User: The target is a protein of the DNA repair system specific for alkylated DNA, from Gammaproteobacteria.

Its sequence is MLVNRYRGGSDAMGWHSDDEPELGPQPLIASLSLGAMRRFAFKHRDDATLKQTLELGHGDLLLMGGDTQRHYRHALPRTAKPIGERINLTFRQIALRVPER

The starting 76-residue minibinder is QKKEEDFFKFAKKLAKLIAEFMAATPGPVSPEIAKKDAKEFAKLLKKKGLKATMTPFLSKNGNGVVLFRVEPEENQ

The two are predicted to dock like this:
Amino acid sequence: MLVNRYRGGSDAMGWHSDDEPELGPQPLIASLSLGAMRRFAFKHRDDATLKQTLELGHGDLLLMGGDTQRHYRHALPRTAKPIGERINLTFRQIALRVPER
Amino acid sequence: QKKEEDFFKFAKKLAKLIAEFMAATPGPVSPEIAKKDAKEFAKLLKKKGLKATMTPFLSKNGNGVVLFRVEPEENQ
């Protein structure tokens, strides 16, 4: 379990994917938002027209599967608005060890 | 304070349920399996008395994102 604390709007997370090799090709990722609502954005790696923005507040859980990490990056954009603290809990499975061939 | 206690109580309950679900769910997860897993998690939330809505996003080309909006029990 990973914990990220965003104390206010100046704390942010840049564009990335949860695509570390130990997670495997189609990882199941759970992301729990607690506290203040923040905008959360998906952007397709190869097609700029494929994008989505969500507002994630207290008790909002994203369950991400399939090829989402291969096709999309995500971010928590900075905001100048006065905003409270957000805590995010990220749950990830480590892929089963596969015999090398 | 009581608001702070309710915050941590809800967070601990939900985090425990997620951790147990993730530990019991094999990966890697195809889009079809991820959709099934989301439905199973929704059943778990209901069994534990947690109200939630479930909304799919980014469902094209082998992707699968589901948003659960879970209400704290105190807020009905």
């Amino acid at each position: 379990m990973l914990v990220n604390r965003y104390r206010g709007g100046s704390d942010a997370m840049g564009w990335h994917s949860d695509d570390e090799p130990e997670l495997g090709p189609q990882p199941l990722i759970a992301s729990l938002s607690l506290g203040a609502m923040r905008r959360f954005a998906f952007k397709h790696r190869d097609d700029a027209t494929l994008k989505q923005t969500l507002e994630l507040g207290h008790g909002d859980l994203l369950l991400m599967g399939g090829d989402t990490q291969r096709h999309y990056r995500h971010a928590l954009p900075r905001t100048a608005k006065p905003i409270g603290e957000r805590i995010n809990l990220t749950f990830r499975q480590i892929a089963l060890r596969v015999p090398e061939r | 304070q009581k608001k702070e206690e309710d915050f941590f109580k809800f967070a601990k309950k939900l985090a425990k349920l997620i951790a147990e679900f993730m530990a019991a769910t094999p990966g890697p997860v195809s889009p079809e399996i991820a959709k099934k897993d989301a439905k199973e998690f929704a059943k778990l939330l209901k069994k534990k008395g947690l109200k939630a809505t479930m909304t799919p996003f980014l469902s094209k080309n082998g992707n699968g994102v589901v948003l659960f909006r879970v209400e704290p029990e105190e807020n009905q």

Where does it sit?

Model: Its second strand pairs with the target's backbone along G59 to D67, while its first helix covers a hydrophobic patch including target L32, L34 and F91. All structures and mutation effects here are computed, not measured in experiments.

User: Is the F21V, L58W variant predicted to bind less well than the starting design?

Model: Yes, far less well. The binder's loop residue L58 rests against target F42, Q52 and Y72, whereas tryptophan only grazes Q52, perhaps being too bulky. V21, in the first helix, loses a faint touch on target L28. Either mutation could be responsible.

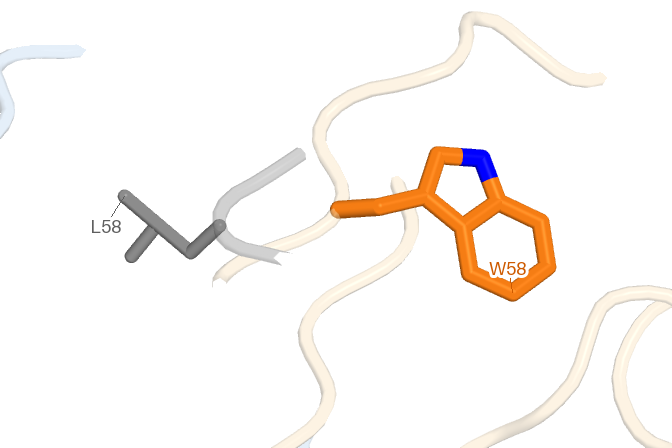
L58W, with the old binder overlaid on the new pose and no target residue near enough to draw; close-ups show old side chains gray, new ones orange and target residues blue. Only one of the repeated predictions is pictured each time, with dashes for its possible hydrogen bonds; the text goes by what most predictions agree on, which may be fewer bonds.

User: Do A11R and N61F compromise recognition of the target?

Model: No, predicted recognition is unaffected. In the first helix, R11 keeps alanine's contact with target L34 and reaches L89. In the loop, F61 trades a faint touch on target H71 for packing against L50. Hydrogen bonds to target D67 and H71 disappear, possibly offsetting these gains.

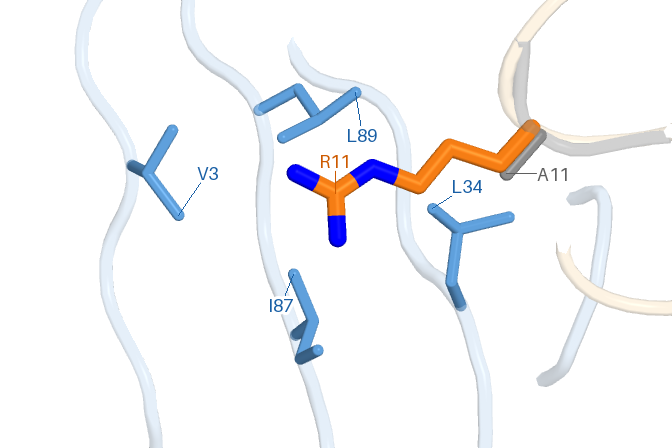
A11R with target V3, L34, I87 and L89.

User: After F7R, how well does this binder bind?

Model: Less well than before, by prediction. F7, early in the first helix, lies against target L34 and H58. Arginine keeps only H58, suggesting that the aromatic ring covers the leucine better than a charged chain does.

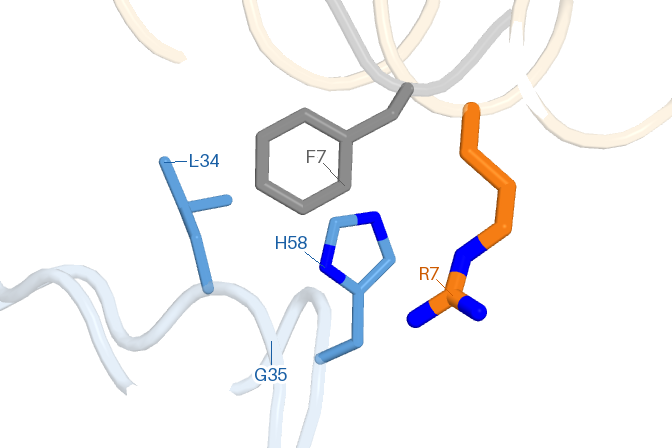
F7R with target L34, G35 and H58.

User: Do A11K, I18L and F68D favour binding or disfavour it?

Model: They strongly disfavour it in the model, which finds no reliable placement for the binder. Originally, helix residue A11 touches target L34, I18 meets L32, L61 and F91, and strand residue F68 covers L61 and L63. Burying aspartate among leucines is a plausible cause, but untested alone.

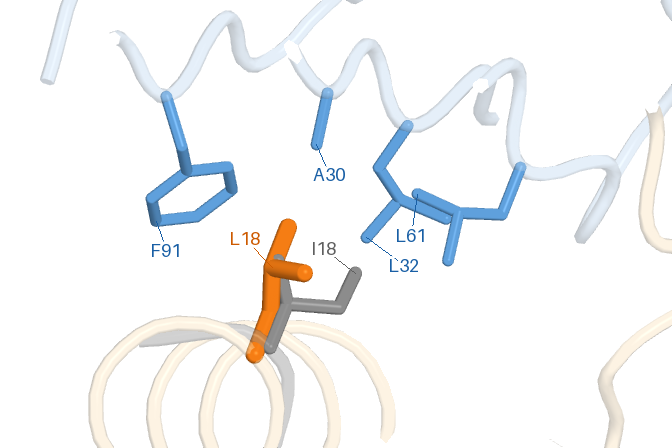
I18L with target A30, L32, L61 and F91.

User: Does the V29M variant bind less well than the best design so far?

Model: No, it is expected to bind just as well. This loop position still touches target L28 but loses its backbone hydrogen bonds to Q26 and G66, apparently at little cost.

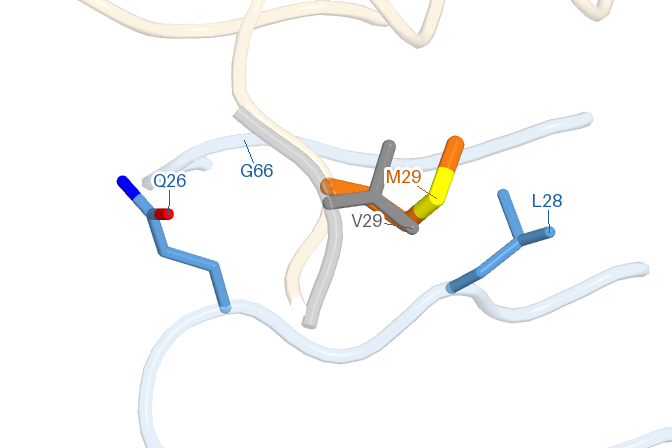
V29M with target Q26, L28 and G66.

User: Do G62N and G64N compromise recognition?

Model: No, modelled recognition is about the same. Both second-strand positions keep their hydrogen bonds, 62 to target D67 and 64 to G65 and T68, and N62 adds packing against D67. The bonds use the binder's backbone, which may explain the tolerance.

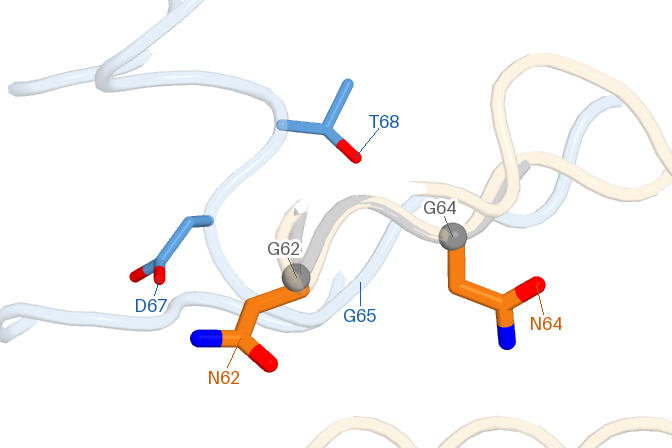
G64N and G62N with target G65, D67 and T68.

User: After N63A, how well does it bind?

Model: Probably about as well as before, the predictions say. Alanine at this strand position still meets target T68 and Y72 but gives up both packing and a hydrogen bond with H71, so that bond looks dispensable.

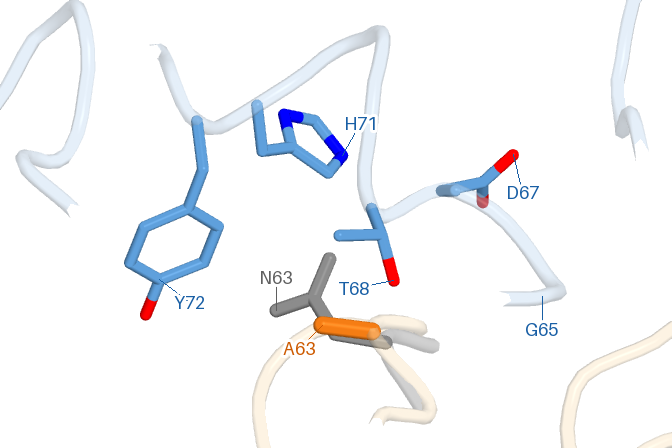
N63A with target G65, D67, T68, H71 and Y72.

User: Does F57L favour binding or disfavour it?

Model: It favours predicted binding, and this variant becomes the best design so far. In the first strand, leucine keeps phenylalanine's contact with target L54 and drops Q52, while binder A34 comes against target G65. The smaller side chain may let the binder settle differently, though the contacts do not clearly explain the gain.

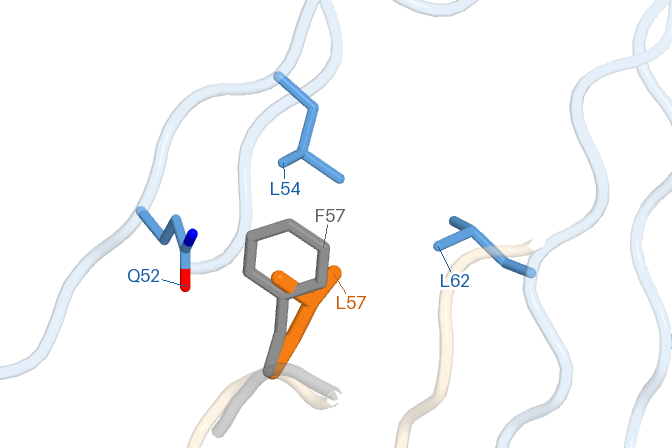
F57L with target Q52, L54 and L62.

User: Does adding P28N and P31A weaken binding relative to the best design so far?

Model: No, computed binding improves, and both mutations carry forward. The binder's loop residue P28 simply leans on target P25. Asparagine hydrogen-bonds to the backbone of target L23 and Q26 and packs against G24 and Q26. Unlike proline, it can donate hydrogen bonds, which may explain the gain. However, A31 in the second helix also loosens contact with target G66, and the effects cannot be separated.

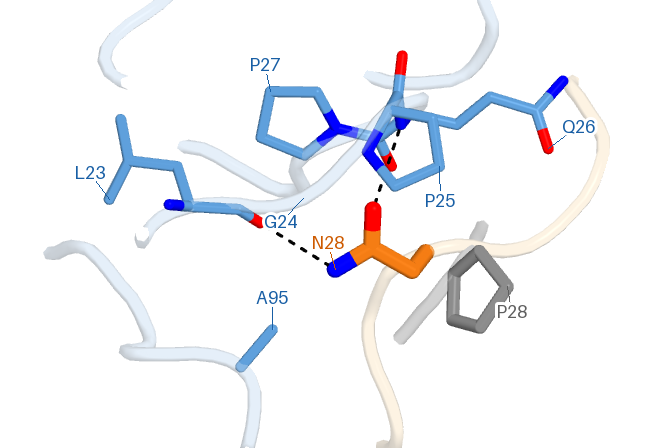
P28N with target L23, G24, P25, Q26, P27 and A95.

User: Do L58F and R69P compromise recognition?

Model: Yes, predicted recognition suffers badly. F58 retains leucine's contacts with target F42 and Y72. In the second strand, P69 loses arginine's salt bridge to target D60 and hydrogen bond to the E55 backbone. Proline also suits strands poorly, making it the likelier culprit.

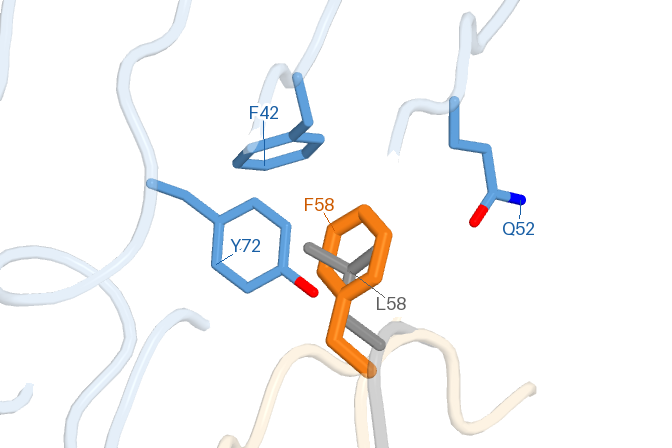
L58F with target F42, Q52 and Y72.

User: After F7R, S59M and N63A, how well does it bind?

Model: Probably about as well as before, according to the model. R7 again loses target L34, but now its backbone hydrogen-bonds to H58, and A63 again loses H71. Loop residue M59, where serine makes no lasting contact, takes over target F42 and Y72 from binder L58. These new contacts may offset the cost F7R shows alone.

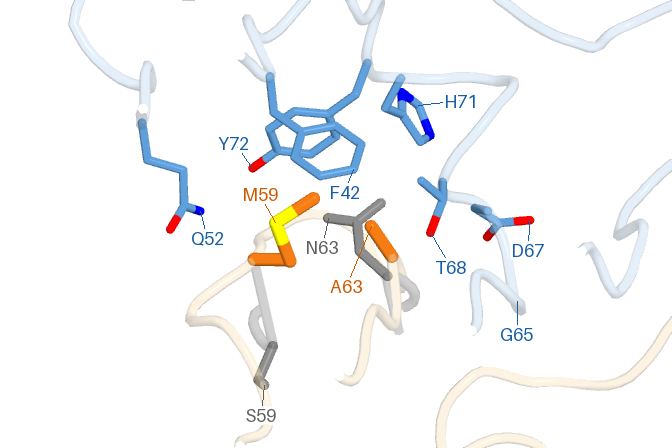
N63A and S59M with target F42, Q52, G65, D67, T68, H71 and Y72.

User: Do T25D, G27T and L58Y favour binding or disfavour it?

Model: They are predicted to disfavour it strongly. All lie in binder loops. D25 keeps threonine's backbone bond to target Q93 but leaves L28, T27 loses glycine's bond to Q93, and Y58 leaves F42 and Y72. Every variant with an aromatic residue at 58 fares badly, though each carries other mutations too.

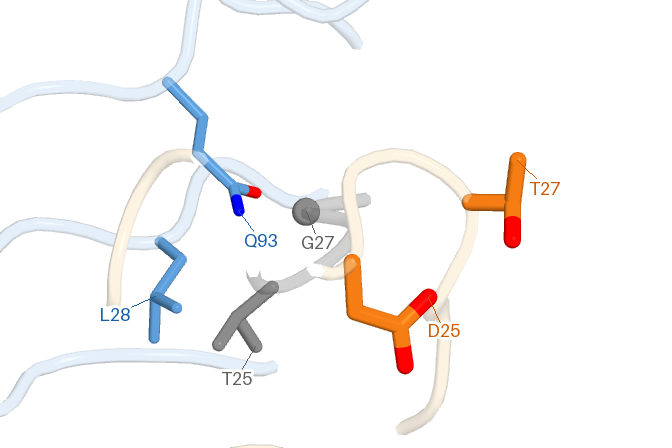
T25D and G27T with target L28 and Q93.

User: Does the A19D, G27A, A31Q variant bind less well than the best design so far?

Model: Yes, its predicted binding is weaker. D19 keeps the first helix's contact with target F91, but sets a charge against that ring, which may be costly. Loop residue A27 keeps the bond to target Q93 and adds packing there, while Q31 loses a faint touch on G66. Binder N28 also loses its bond to target L23. No single cause is isolated.

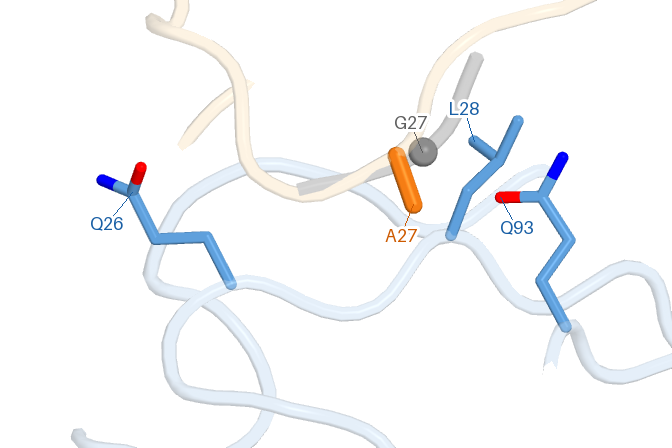
G27A with target Q26, L28 and Q93.

User: Do M22R, N63G and V70Y compromise recognition?

Model: Yes, severely in the model. M22, in the first helix, nestles among target L28, A30, F91 and Q93; arginine keeps only Q93. In the strand, G63 loses target H71 and just brushes T68 and Y72, while Y70 keeps its backbone bond to G59 and adds packing. Binder F10 and A11 lose their contacts too, suggesting a shifted helix, but any of these mutations could contribute.

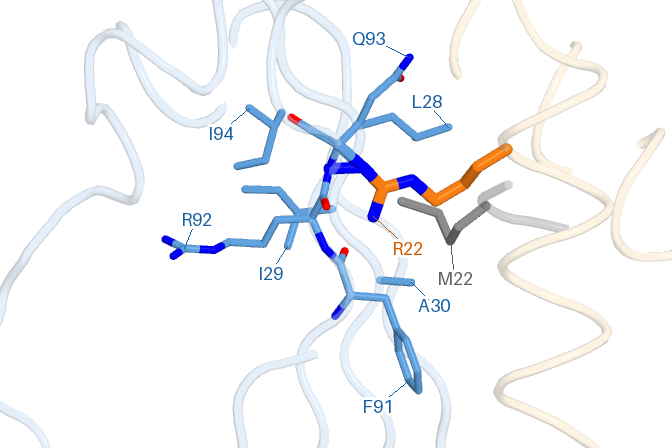
M22R with target L28, I29, A30, F91, R92, Q93 and I94.

User: After Q1S, A34L and N61D, how well does it bind?

Model: Probably better than before, by prediction, so this becomes the best design so far. In the second helix, A34 only skims target L28 and G65, whereas leucine reaches L63, M64 and G65. Position 1 remains without steady contact, and loop position 61 still just grazes target D67 and H71. The added hydrophobic packing is the likeliest explanation, although A34L is not tested alone.

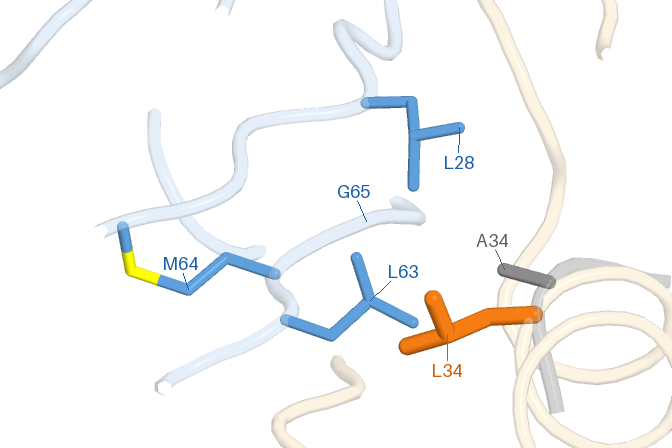
Binder A34L with target L28, L63, M64 and G65.

User: Does M22E favour binding or disfavour it?

Model: Neither, the predictions suggest. Glutamate in this helix position loses methionine's packing on target L28, I29 and A30, but keeps F91 and the backbone bond to Q93, which binder T25 now also bonds. Lost packing at 22 is therefore unlikely, by itself, to explain the M22R variant's decline.

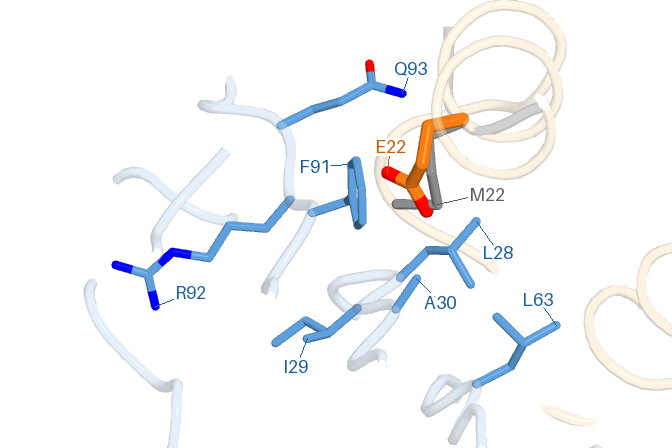
M22E with target L28, I29, A30, L63, F91, R92 and Q93.

User: Which design is best overall?

Model: The one carrying Q1S, P28N, P31A, A34L, F57L and N61D. It is predicted to bind far better than the start, with a confidently modelled interface.

Its sequence is SKKEEDFFKFAKKLAKLIAEFMAATPGNVSAEILKKDAKEFAKLLKKKGLKATMTPLLSKDGNGVVLFRVEPEENQ

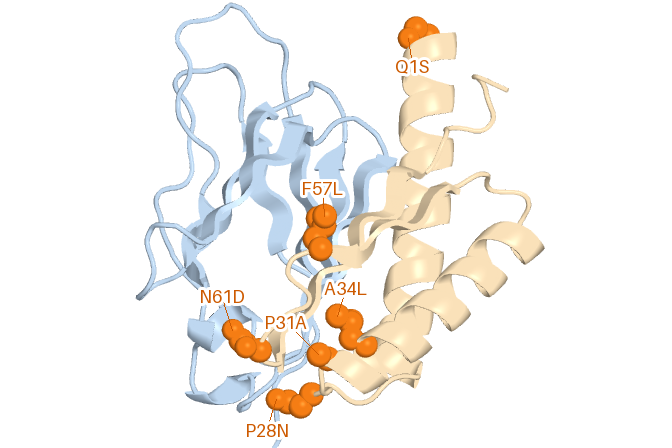
The whole final complex, with the target pale blue, the binder pale orange and side chains that differ from the start as orange spheres.

User: What does this target want from a binder?

Model: The predictions favour a strand whose backbone pairs with the target through binder positions 62, 64, 66, 68 and 70, with R69 facing target D60. Around it they favour hydrophobic side chains: F7 on target L34, I18 and F68 on target L61 and its neighbours, and L58 on target F42 and Y72. Leucine at binder 57 helps by itself, while leucine at 34 and a hydrogen-bonding asparagine at 28 appear to help alongside other mutations. Binder positions 29 and 62 to 64 tolerate some substitutions, and 22 accepts glutamate.

They argue against F7R alone and, less certainly because the mutations come in groups, against aspartate at binder 19 or 68, arginine at 22, aromatic residues at 58 and proline at 69.